Designing a minibinder against a bacterial phosphotyrosine phosphatase domain

A lone tryptophan sits in a loop of our site, which also takes in an aspartate-rich loop and stretches of helix and strand. The target is a bacterial phosphotyrosine protein phosphatase I domain-containing protein, and the binder has 71 residues, with two helices joined by a loop. Every structure and binding effect here is computed, and none is measured.

The target: MNLMLNGLTNSKDTFSIQSRWFSQGGYFPPFLIFMNALFICSRNQWRSPTAETVFRRYPNVQARSAGTSPNARHTVSINDIAWADKIFVMEQKHKSRLQAQFPRALQYKEMIVLDIPDDYRYMDEELIEILKESVEPYLSR

The starting binder: QPPTAEDREMLRQVKERRALLPALRGNNADGEGPPKDDPNSPLGRYRAQLRKEFAYYHKLYVPYKLRMAAQ

Backbone model:
Amino acid sequence: MNLMLNGLTNSKDTFSIQSRWFSQGGYFPPFLIFMNALFICSRNQWRSPTAETVFRRYPNVQARSAGTSPNARHTVSINDIAWADKIFVMEQKHKSRLQAQFPRALQYKEMIVLDIPDDYRYMDEELIEILKESVEPYLSR
Amino acid sequence: QPPTAEDREMLRQVKERRALLPALRGNNADGEGPPKDDPNSPLGRYRAQLRKEFAYYHKLYVPYKLRMAAQ
């Protein structure tokens, strides 16, 4: 029987949350789900780099971003798709482009359409909040 | 809980109004982000209003999308 005195949560110490679960006298919590998250927009300039920056700060998340355009800052590759556990695209058109280019690589990949418009610059505060609300539910499953 | 029919319609209308913005801002290529306009101009205020409305209705739509993905 493992007892935890109290869970302490703050923004800087997510690692200690796991260690405190043992002192609460309950079941071991499940391991954190580790995830390779790939974020996609067209040009990899604003929306998908913001997502990469935001979510790479999560201790259980590895984040990459790419674009569907051949002129993107980093054009998506089959290696990116193979690496990803989940693929988050900003708009339906990005999903369609990826499916046309990589049908077999995407066969067993979960692809989520966030429906986030091209109205935001890099690290826009509203964009960050929309991304957190839209993406976080998928990071724990 | 799922968004109401009214909430889904409002999101649809906000998406349609949002789609008109590229046509109003000239040759802003996909992935260039919003045009650099005066936030106090009529167009700048309208754009800011649409962004806030979009954020509100988009947040209501997230739980519905999770249920659809689970099916």
């Amino acid at each position: 029987m493992n007892l935890m005195l109290n869970g302490l949560t703050n923004s800087k110490d997510t690692f200690s949350i796991q260690s405190r679960w043992f002192s609460q006298g309950g079941y071991f919590p499940p391991f954190l789900i580790f995830m390779n998250a790939l974020f996609i927009c067209s040009r990899n300039q604003w929306r998908s780099p913001t997502a990469e920056t935001v979510f790479r700060r999560y201790p259980n998340v590895q984040a990459r971003s790419a674009g569907t355009s051949p002129n993107a800052r980093h054009t998506v590759s089959i290696n990116d798709i193979a690496w990803a556990d989940k693929i988050f695209v900003m708009e339906q058109k990005h999903k369609s482009r990826l499916q046309a280019q990589f049908p077999r690589a995407l066969q067993y990949k979960e692809m989520i359409v966030l429906d986030i418009p091209d109205d935001y610059r890099y690290m826009d505060e509203e964009l960050i909040e929309i991304l957190k609300e839209s993406v976080e539910p998928y990071l724990s499953r | 809980q799922p968004p109401t029919a009214e909430d889904r319609e409002m999101l649809r209308q906000v998406k349609e109004r949002r789609a008109l913005l590229p046509a109003l801002r000239g040759n802003n290529a996909d992935g260039e982000g919003p045009p650099k306009d005066d936030p106090n101009s009529p167009l700048g205020r309208y754009r800011a209003q649409l962004r806030k409305e979009f954020a509100y209705y988009h947040k209501l739509y997230v739980p519905y999308k999770l249920r659809m993905a689970a099916q």

Each candidate carries swaps in the binder and is compared with the parent sequence, meaning the best design so far.

1. Is it true, as a colleague thinks, that Leu21Ile/Arg51Tyr binds more poorly than the parent sequence? Yes, the prediction agrees. The first helix gets a branched isomer of leucine and the second loses a positive charge. Neither the start nor this candidate docks reliably, so contacts cannot tell us why.

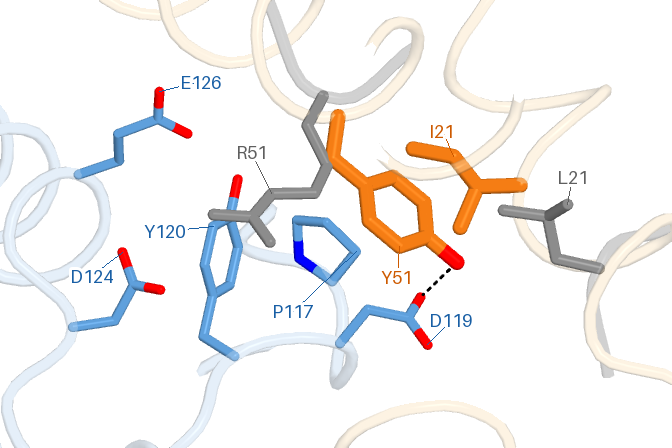
Arg51Tyr and Leu21Ile with target Pro117, Asp119, Tyr120, Asp124 and Glu126, showing old side chains in gray, new ones in orange and target residues in blue. Each close-up shows one of several predicted models, with close polar atoms joined by dashes; some don't hold up in repeat predictions, and the text doesn't count them.

2. How does Arg25Ser/Ala70Gln look for binding? Promising: predicted binding improves, and this becomes the parent sequence. The binder now settles into a definite position. Yet Ser25, in the first helix, makes no lasting contact, and Gln70, at the end of the second, only grazes target Arg141, so their contacts hardly explain the gain.

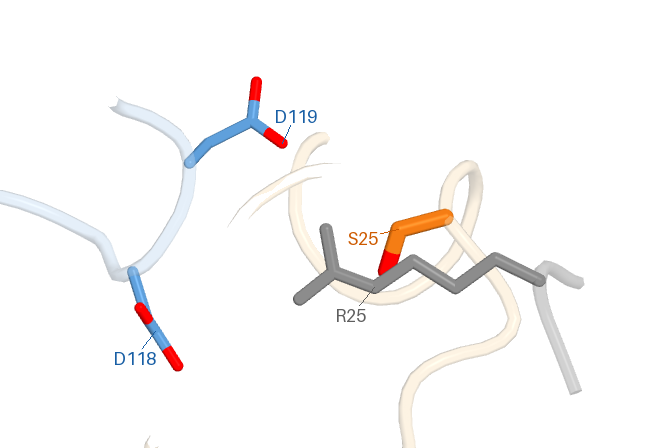
Arg25Ser with target Asp118 and Asp119.

3. How is binding affected by Asn28Gly/Lys36Asp? Negatively, in the model. Loop position 28 stays clear of the target either way. Lys36 brushed target Arg121, and Asp36 forms a salt bridge with it. That looks favorable and leaves the loss unexplained: a new charge pair does not guarantee a better design.

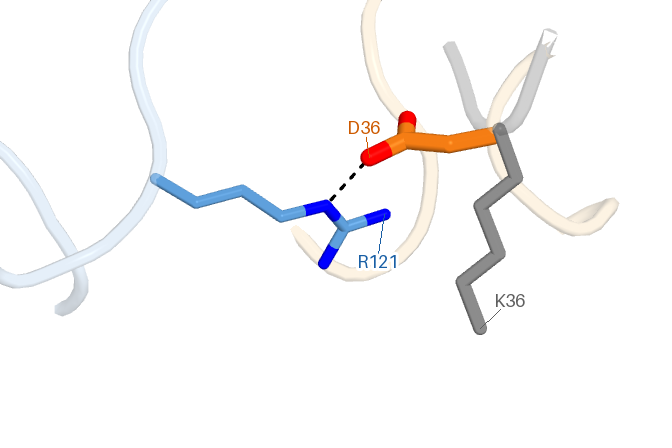
Lys36Asp with target Arg121.

4. Would you agree that Phe54His/Leu66Val weakens binding? It is predicted to. In the second helix, Phe54 lay against target Pro117 and Ile130. His54 keeps the proline and hydrogen-bonds to the backbone of target Asp115, but leaves the isoleucine. Val66 covers target Pro137 and Tyr138 as leucine did. Binder Ala55 also loses target Ile130, and binder Asp30 its salt bridge to target Lys93. Perhaps a polar ring poorly replaces a hydrophobic one here.

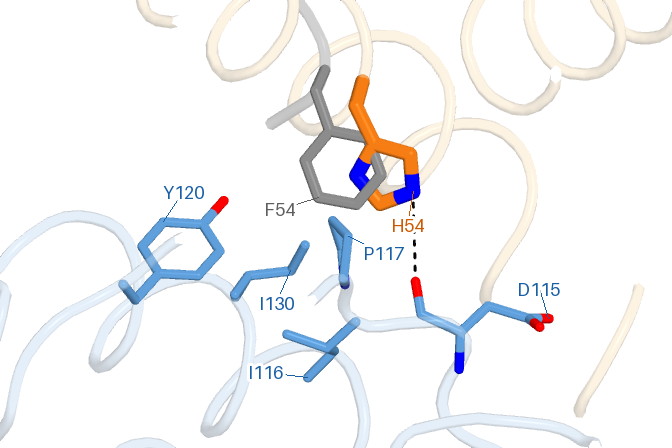
Phe54His with target Asp115, Ile116, Pro117, Tyr120 and Ile130.

5. What are the prospects for Pro34Leu/Gln70Tyr? Poor; computed binding deteriorates. Pro34 nestled against target Asp119, Tyr120 and Arg121, whereas Leu34 merely skims the arginine. Tyr70 gains hydrogen bonds to target Lys86 and Glu110 and packing against Glu110, Tyr138 and Arg141. But binder Gly31 and Lys65 lose their hydrogen bonds to target Asp118 and Val113. Gains at the helix tip apparently cannot repay a loosened loop.

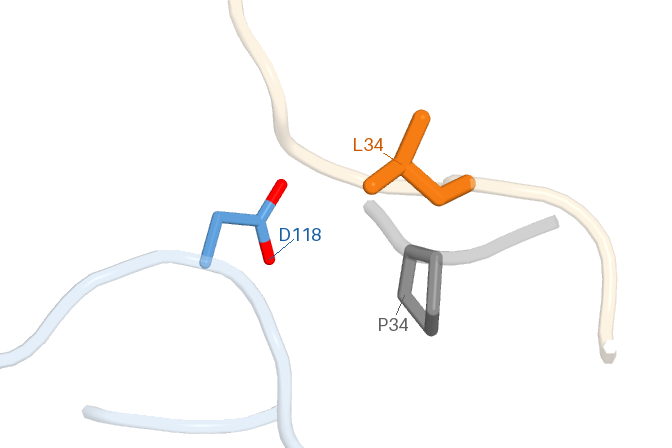
Pro34Leu with target Asp118, the old binder laid onto the new pose.

6. What does Val14Phe/Arg18Lys/Lys36Asp do to binding? It greatly improves the prediction, giving us a new parent sequence. In the first helix, Phe14 just reaches target Asp115, where valine had no steady partner, and position 18 trades packing on target Pro117 for a salt bridge to Asp115. Asp36, like the lysine, only brushes target Arg121. Meanwhile binder Tyr61 gains a hydrogen bond to target Asp115, and binder Arg51 gains a salt bridge and a backbone hydrogen bond with target Asp119. Better pairing with the acidic loop is a plausible cause, though no single swap can take the credit.

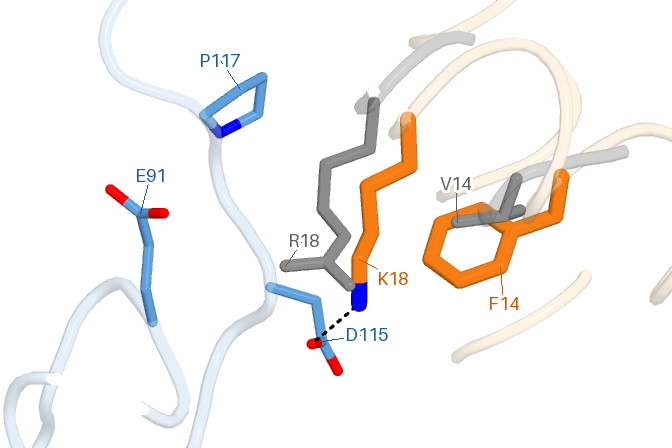
Arg18Lys and Val14Phe with target Glu91, Asp115 and Pro117.

7. Is a colleague right to suspect that Phe14Met/Phe54Met binds more poorly? Yes, far more poorly by prediction, and no dependable docking remains. Both rigid rings become flexible chains. Phe14 had only a glancing contact with target Asp115, while Phe54 spanned target Pro117 and Ile130, so position 54 is the likelier culprit.

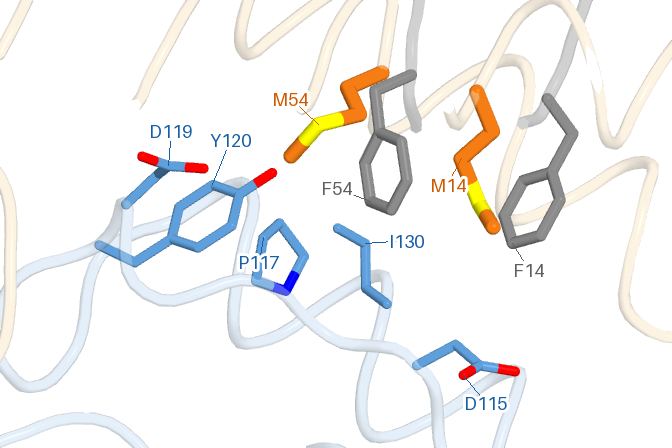
Phe54Met and Phe14Met with target Asp115, Pro117, Asp119, Tyr120 and Ile130.

8. How does Gly31Tyr/Arg51Ile/Val62Lys look? Very poor; modelled binding falls sharply and the placement becomes uncertain. The backbone of loop residue Gly31 hydrogen-bonded to target Asp118, Arg51 paired with target Asp119 and Asp124, and Val62 rested on target Ser134. Isoleucine cannot make those salt bridges, though added bulk at 31 or charge at 62 may hurt too.

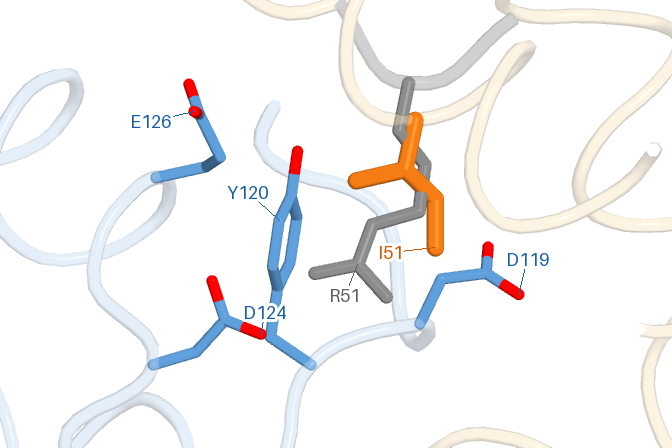
Arg51Ile with target Asp119, Tyr120, Asp124 and Glu126.

9. How is binding affected by Arg51Glu/His58Phe? Very negatively, the calculation says, with no trustworthy arrangement left. Glutamate would face the same target aspartates that attracted Arg51. Further along that helix, His58 touched target Ile130 and hydrogen-bonded to the backbone of target Leu114, a bond the phenylalanine ring cannot make. Either change could be costly.

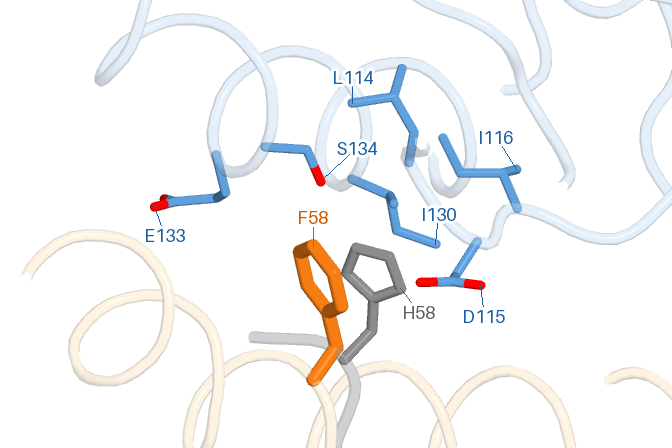
His58Phe with target Leu114, Asp115, Ile116, Ile130, Glu133 and Ser134, the variant laid onto the earlier design's pose.

10. Is it true that Pro22Ser/Asn28Gly binds more poorly than the parent sequence? No, it is predicted to bind more strongly, and we carry it forward. Neither old residue held a steady contact. Now Ser22 lightly touches target Pro117, and Gly28 target Lys93. Such faint contacts explain little, but removing a helix proline and freeing the loop may help the binder settle.

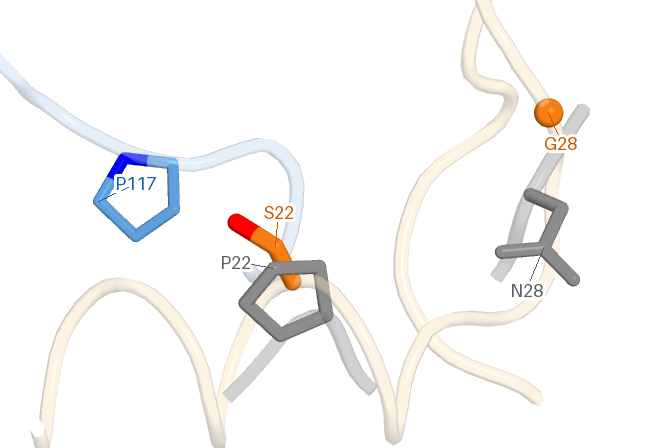
Pro22Ser and Asn28Gly with target Pro117.

11. How does Glu32Asp/Leu66Tyr look for binding? Unfavorable; expected binding declines. Loop position 32 hydrogen-bonds to target Trp46 and Asp118 through its backbone, and the shorter side chain preserves that. Tyr66 keeps target Tyr138 but gives up Pro137, suggesting that the larger ring fits this patch less well than leucine.

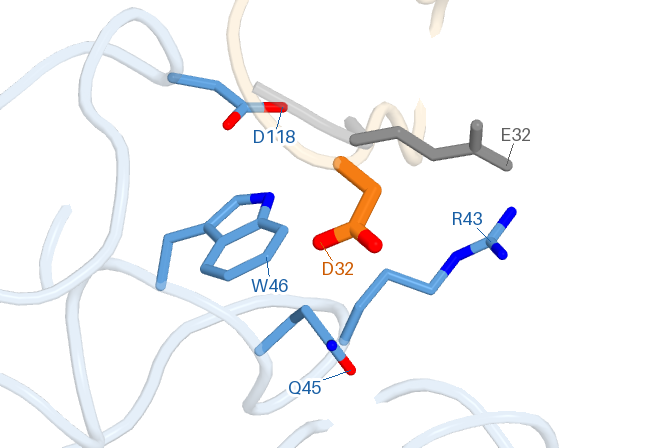
Glu32Asp with target Arg43, Gln45, Trp46 and Asp118.

12. What effect has Ala19Ser/Pro63Ala/Tyr64Phe on binding? Hardly any is predicted, and the parent sequence stays. None of these helix positions engages the target steadily, before or after. Binder Asp30 picks up a contact with target Ser42, to no evident benefit.

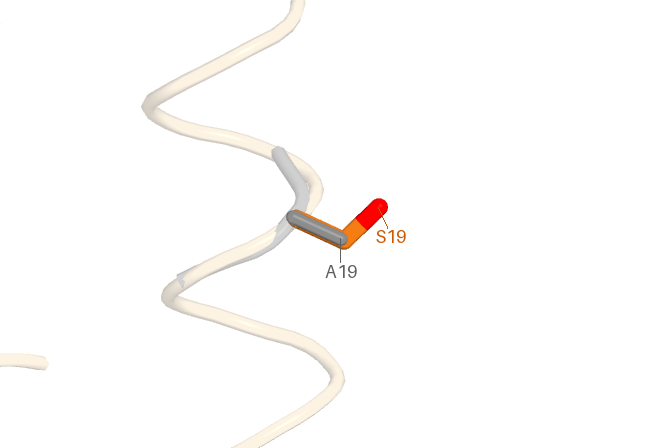
Ala19Ser, with no target residue near enough to draw.

13. Would you expect Ser22Asp/Asp30Asn/Phe54Asp to bind more poorly? The model does, by a wide margin, and can no longer place the binder with confidence. Asp30 lay against target Arg43 and formed a salt bridge with target Arg97, which neutral asparagine cannot do. Ser22 grazed target Pro117, and Phe54 covered it along with Ile130. Acids at these positions probably suit neither the nonpolar patch nor the target aspartates beside it.

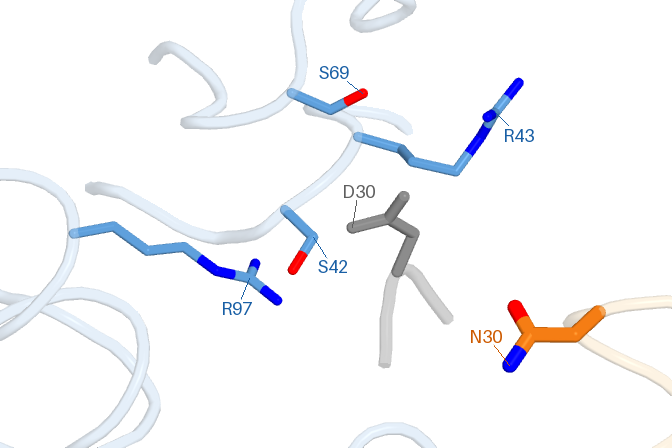
Asp30Asn with target Ser42, Arg43, Ser69 and Arg97, the variant laid onto the earlier design's pose.

14. What should we make of Gln1Asn/Ala19Ser? It is unremarkable, with computed binding about unchanged, and we do not keep it. Neither the chain's first residue nor position 19 holds on to the target in either version. Binder Glu32 loses its backbone hydrogen bond to target Trp46, apparently at little cost.

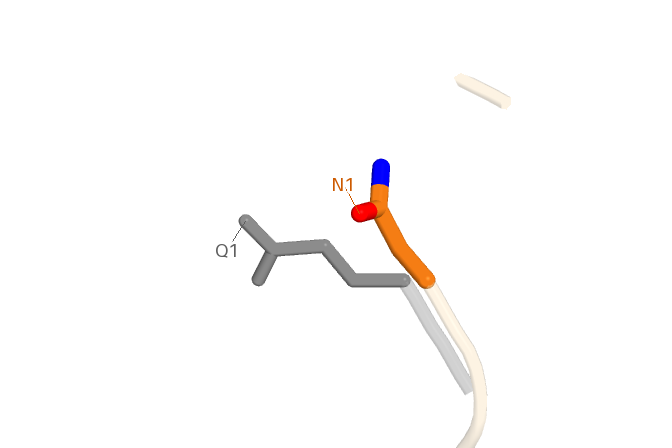
Gln1Asn, with no target residue near enough to draw.

15. How is binding affected by Lys18Gln/Ser25Arg? It isn't, really, in the prediction, so the parent sequence stands. Gln18 gives up the salt bridge to target Asp115. Ser25 by now hydrogen-bonds to target Asp119 and the backbone of Asp118; Arg25 keeps the backbone bond and swaps the other for a salt bridge to Asp118. Binder Leu21, Glu32 and Pro34 also shed contacts. Gains and losses may cancel.

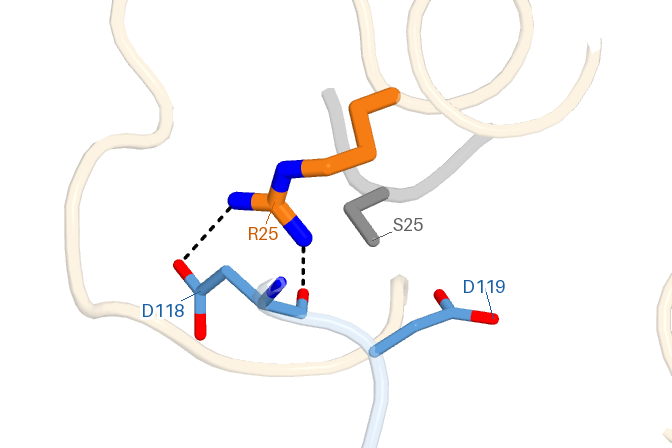
Ser25Arg with target Asp118 and Asp119.

16. Is it true, as a colleague thinks, that Phe14Tyr/Tyr61Ile weakens binding? Yes, according to the model. Tyr14 skims target Asp115 just as phenylalanine did. Tyr61, in the second helix, both leaned on that aspartate and hydrogen-bonded to it, while Ile61 loses touch with the target. That is the likely cost, perhaps worsened by binder Asp30 nearing the like charge of target Asp118.

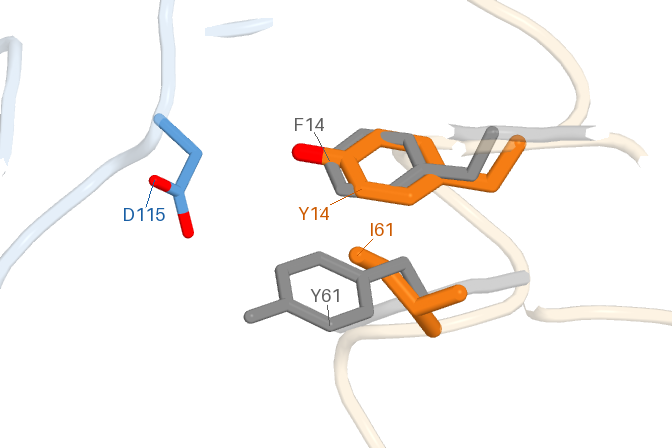
Tyr61Ile and Phe14Tyr with target Asp115.

17. How does Lys18Met/Ser25Arg look? Predicted binding is comparable, and the swaps are not kept. Met18 replaces the salt bridge with packing against target Asp115 and Pro117, and Arg25 again pairs with target Asp118. Binder Leu21 and Glu32 lose target Pro117 and Trp46 respectively, and binder Asp30 approaches target Asp118. The charge at 18 seems dispensable, at least alongside Arg25.

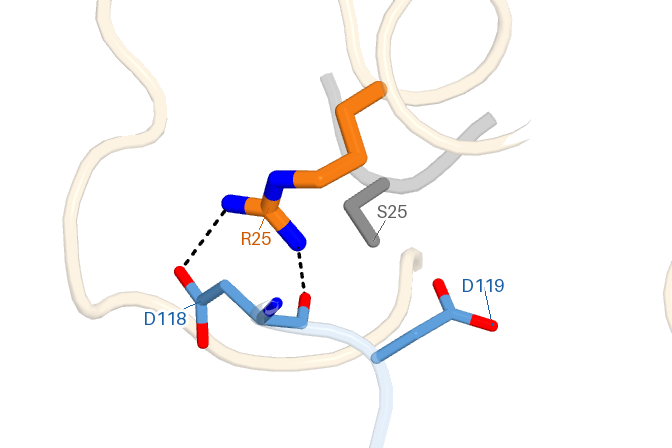
Ser25Arg with target Asp118 and Asp119.

18. How is binding affected by Phe14Leu/Ser25Ala/Arg51Ser? It is computed to suffer badly, and the docking turns unreliable. Position 14 loses the ring that brushed target Asp115, and position 25 the hydroxyl that reached target Asp118 and Asp119. Serine at 51 is too short and uncharged to replace arginine's salt bridges to target Asp119, Asp124 and Glu126, probably the heaviest loss.

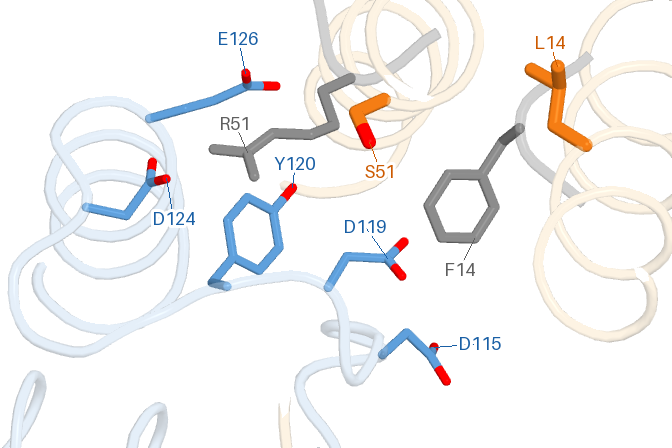
Arg51Ser and Phe14Leu with target Asp115, Asp119, Tyr120, Asp124 and Glu126.

The best design is therefore candidate 10, which carries Val14Phe/Arg18Lys/Pro22Ser/Arg25Ser/Asn28Gly/Lys36Asp/Ala70Gln. It is predicted to bind far better than the start, through a confidently modelled interface.

Its sequence: QPPTAEDREMLRQFKERKALLSALSGNGADGEGPPDDDPNSPLGRYRAQLRKEFAYYHKLYVPYKLRMAQQ

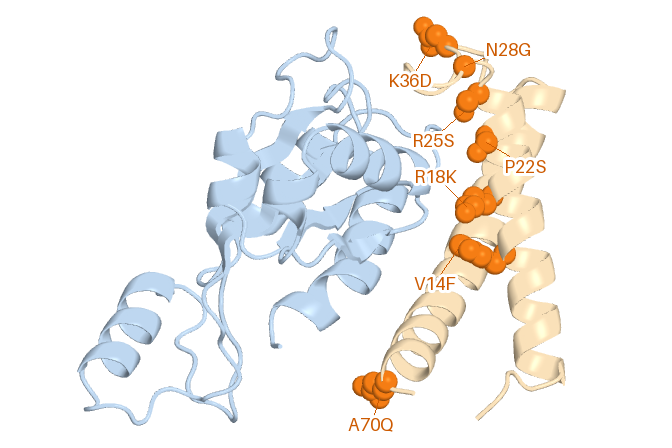
The whole final complex, with the target pale blue, the binder pale orange and side chains that differ from the start as orange spheres.

So what does this target want? The predictions favor positive charges and hydrogen-bond donors along its acidic loop. Binder Arg51 meets target Asp119, Asp124 and Glu126, with Arg47 also pairing with Asp119. Binder Tyr61 and Lys18 hold target Asp115, and Ser25 reaches target Asp118 and Asp119, though glutamine or methionine at 18 is tolerated together with arginine at 25.

Along the binder's second helix they favor hydrophobic Phe54 across target Pro117 and Ile130, His58 bonded to the backbone of target Leu114, compact Val62 on target Ser134, and Leu66 over target Pro137 and Tyr138. In the binder's loop they favor acidic Asp30 opposite target Arg97, a backbone at 32 and 33 able to bond to target Asp118, and Pro34 against target Tyr120 and its neighbors.

Since the swaps came in groups, each preference is an inference. Still, every candidate that replaced Arg51 or Phe54 was predicted to be worse, so avoid those changes above all. Be wary too of new acids near the target's aspartates, of losing the hydroxyl at binder position 61, and of bulky residues in the binder's loop.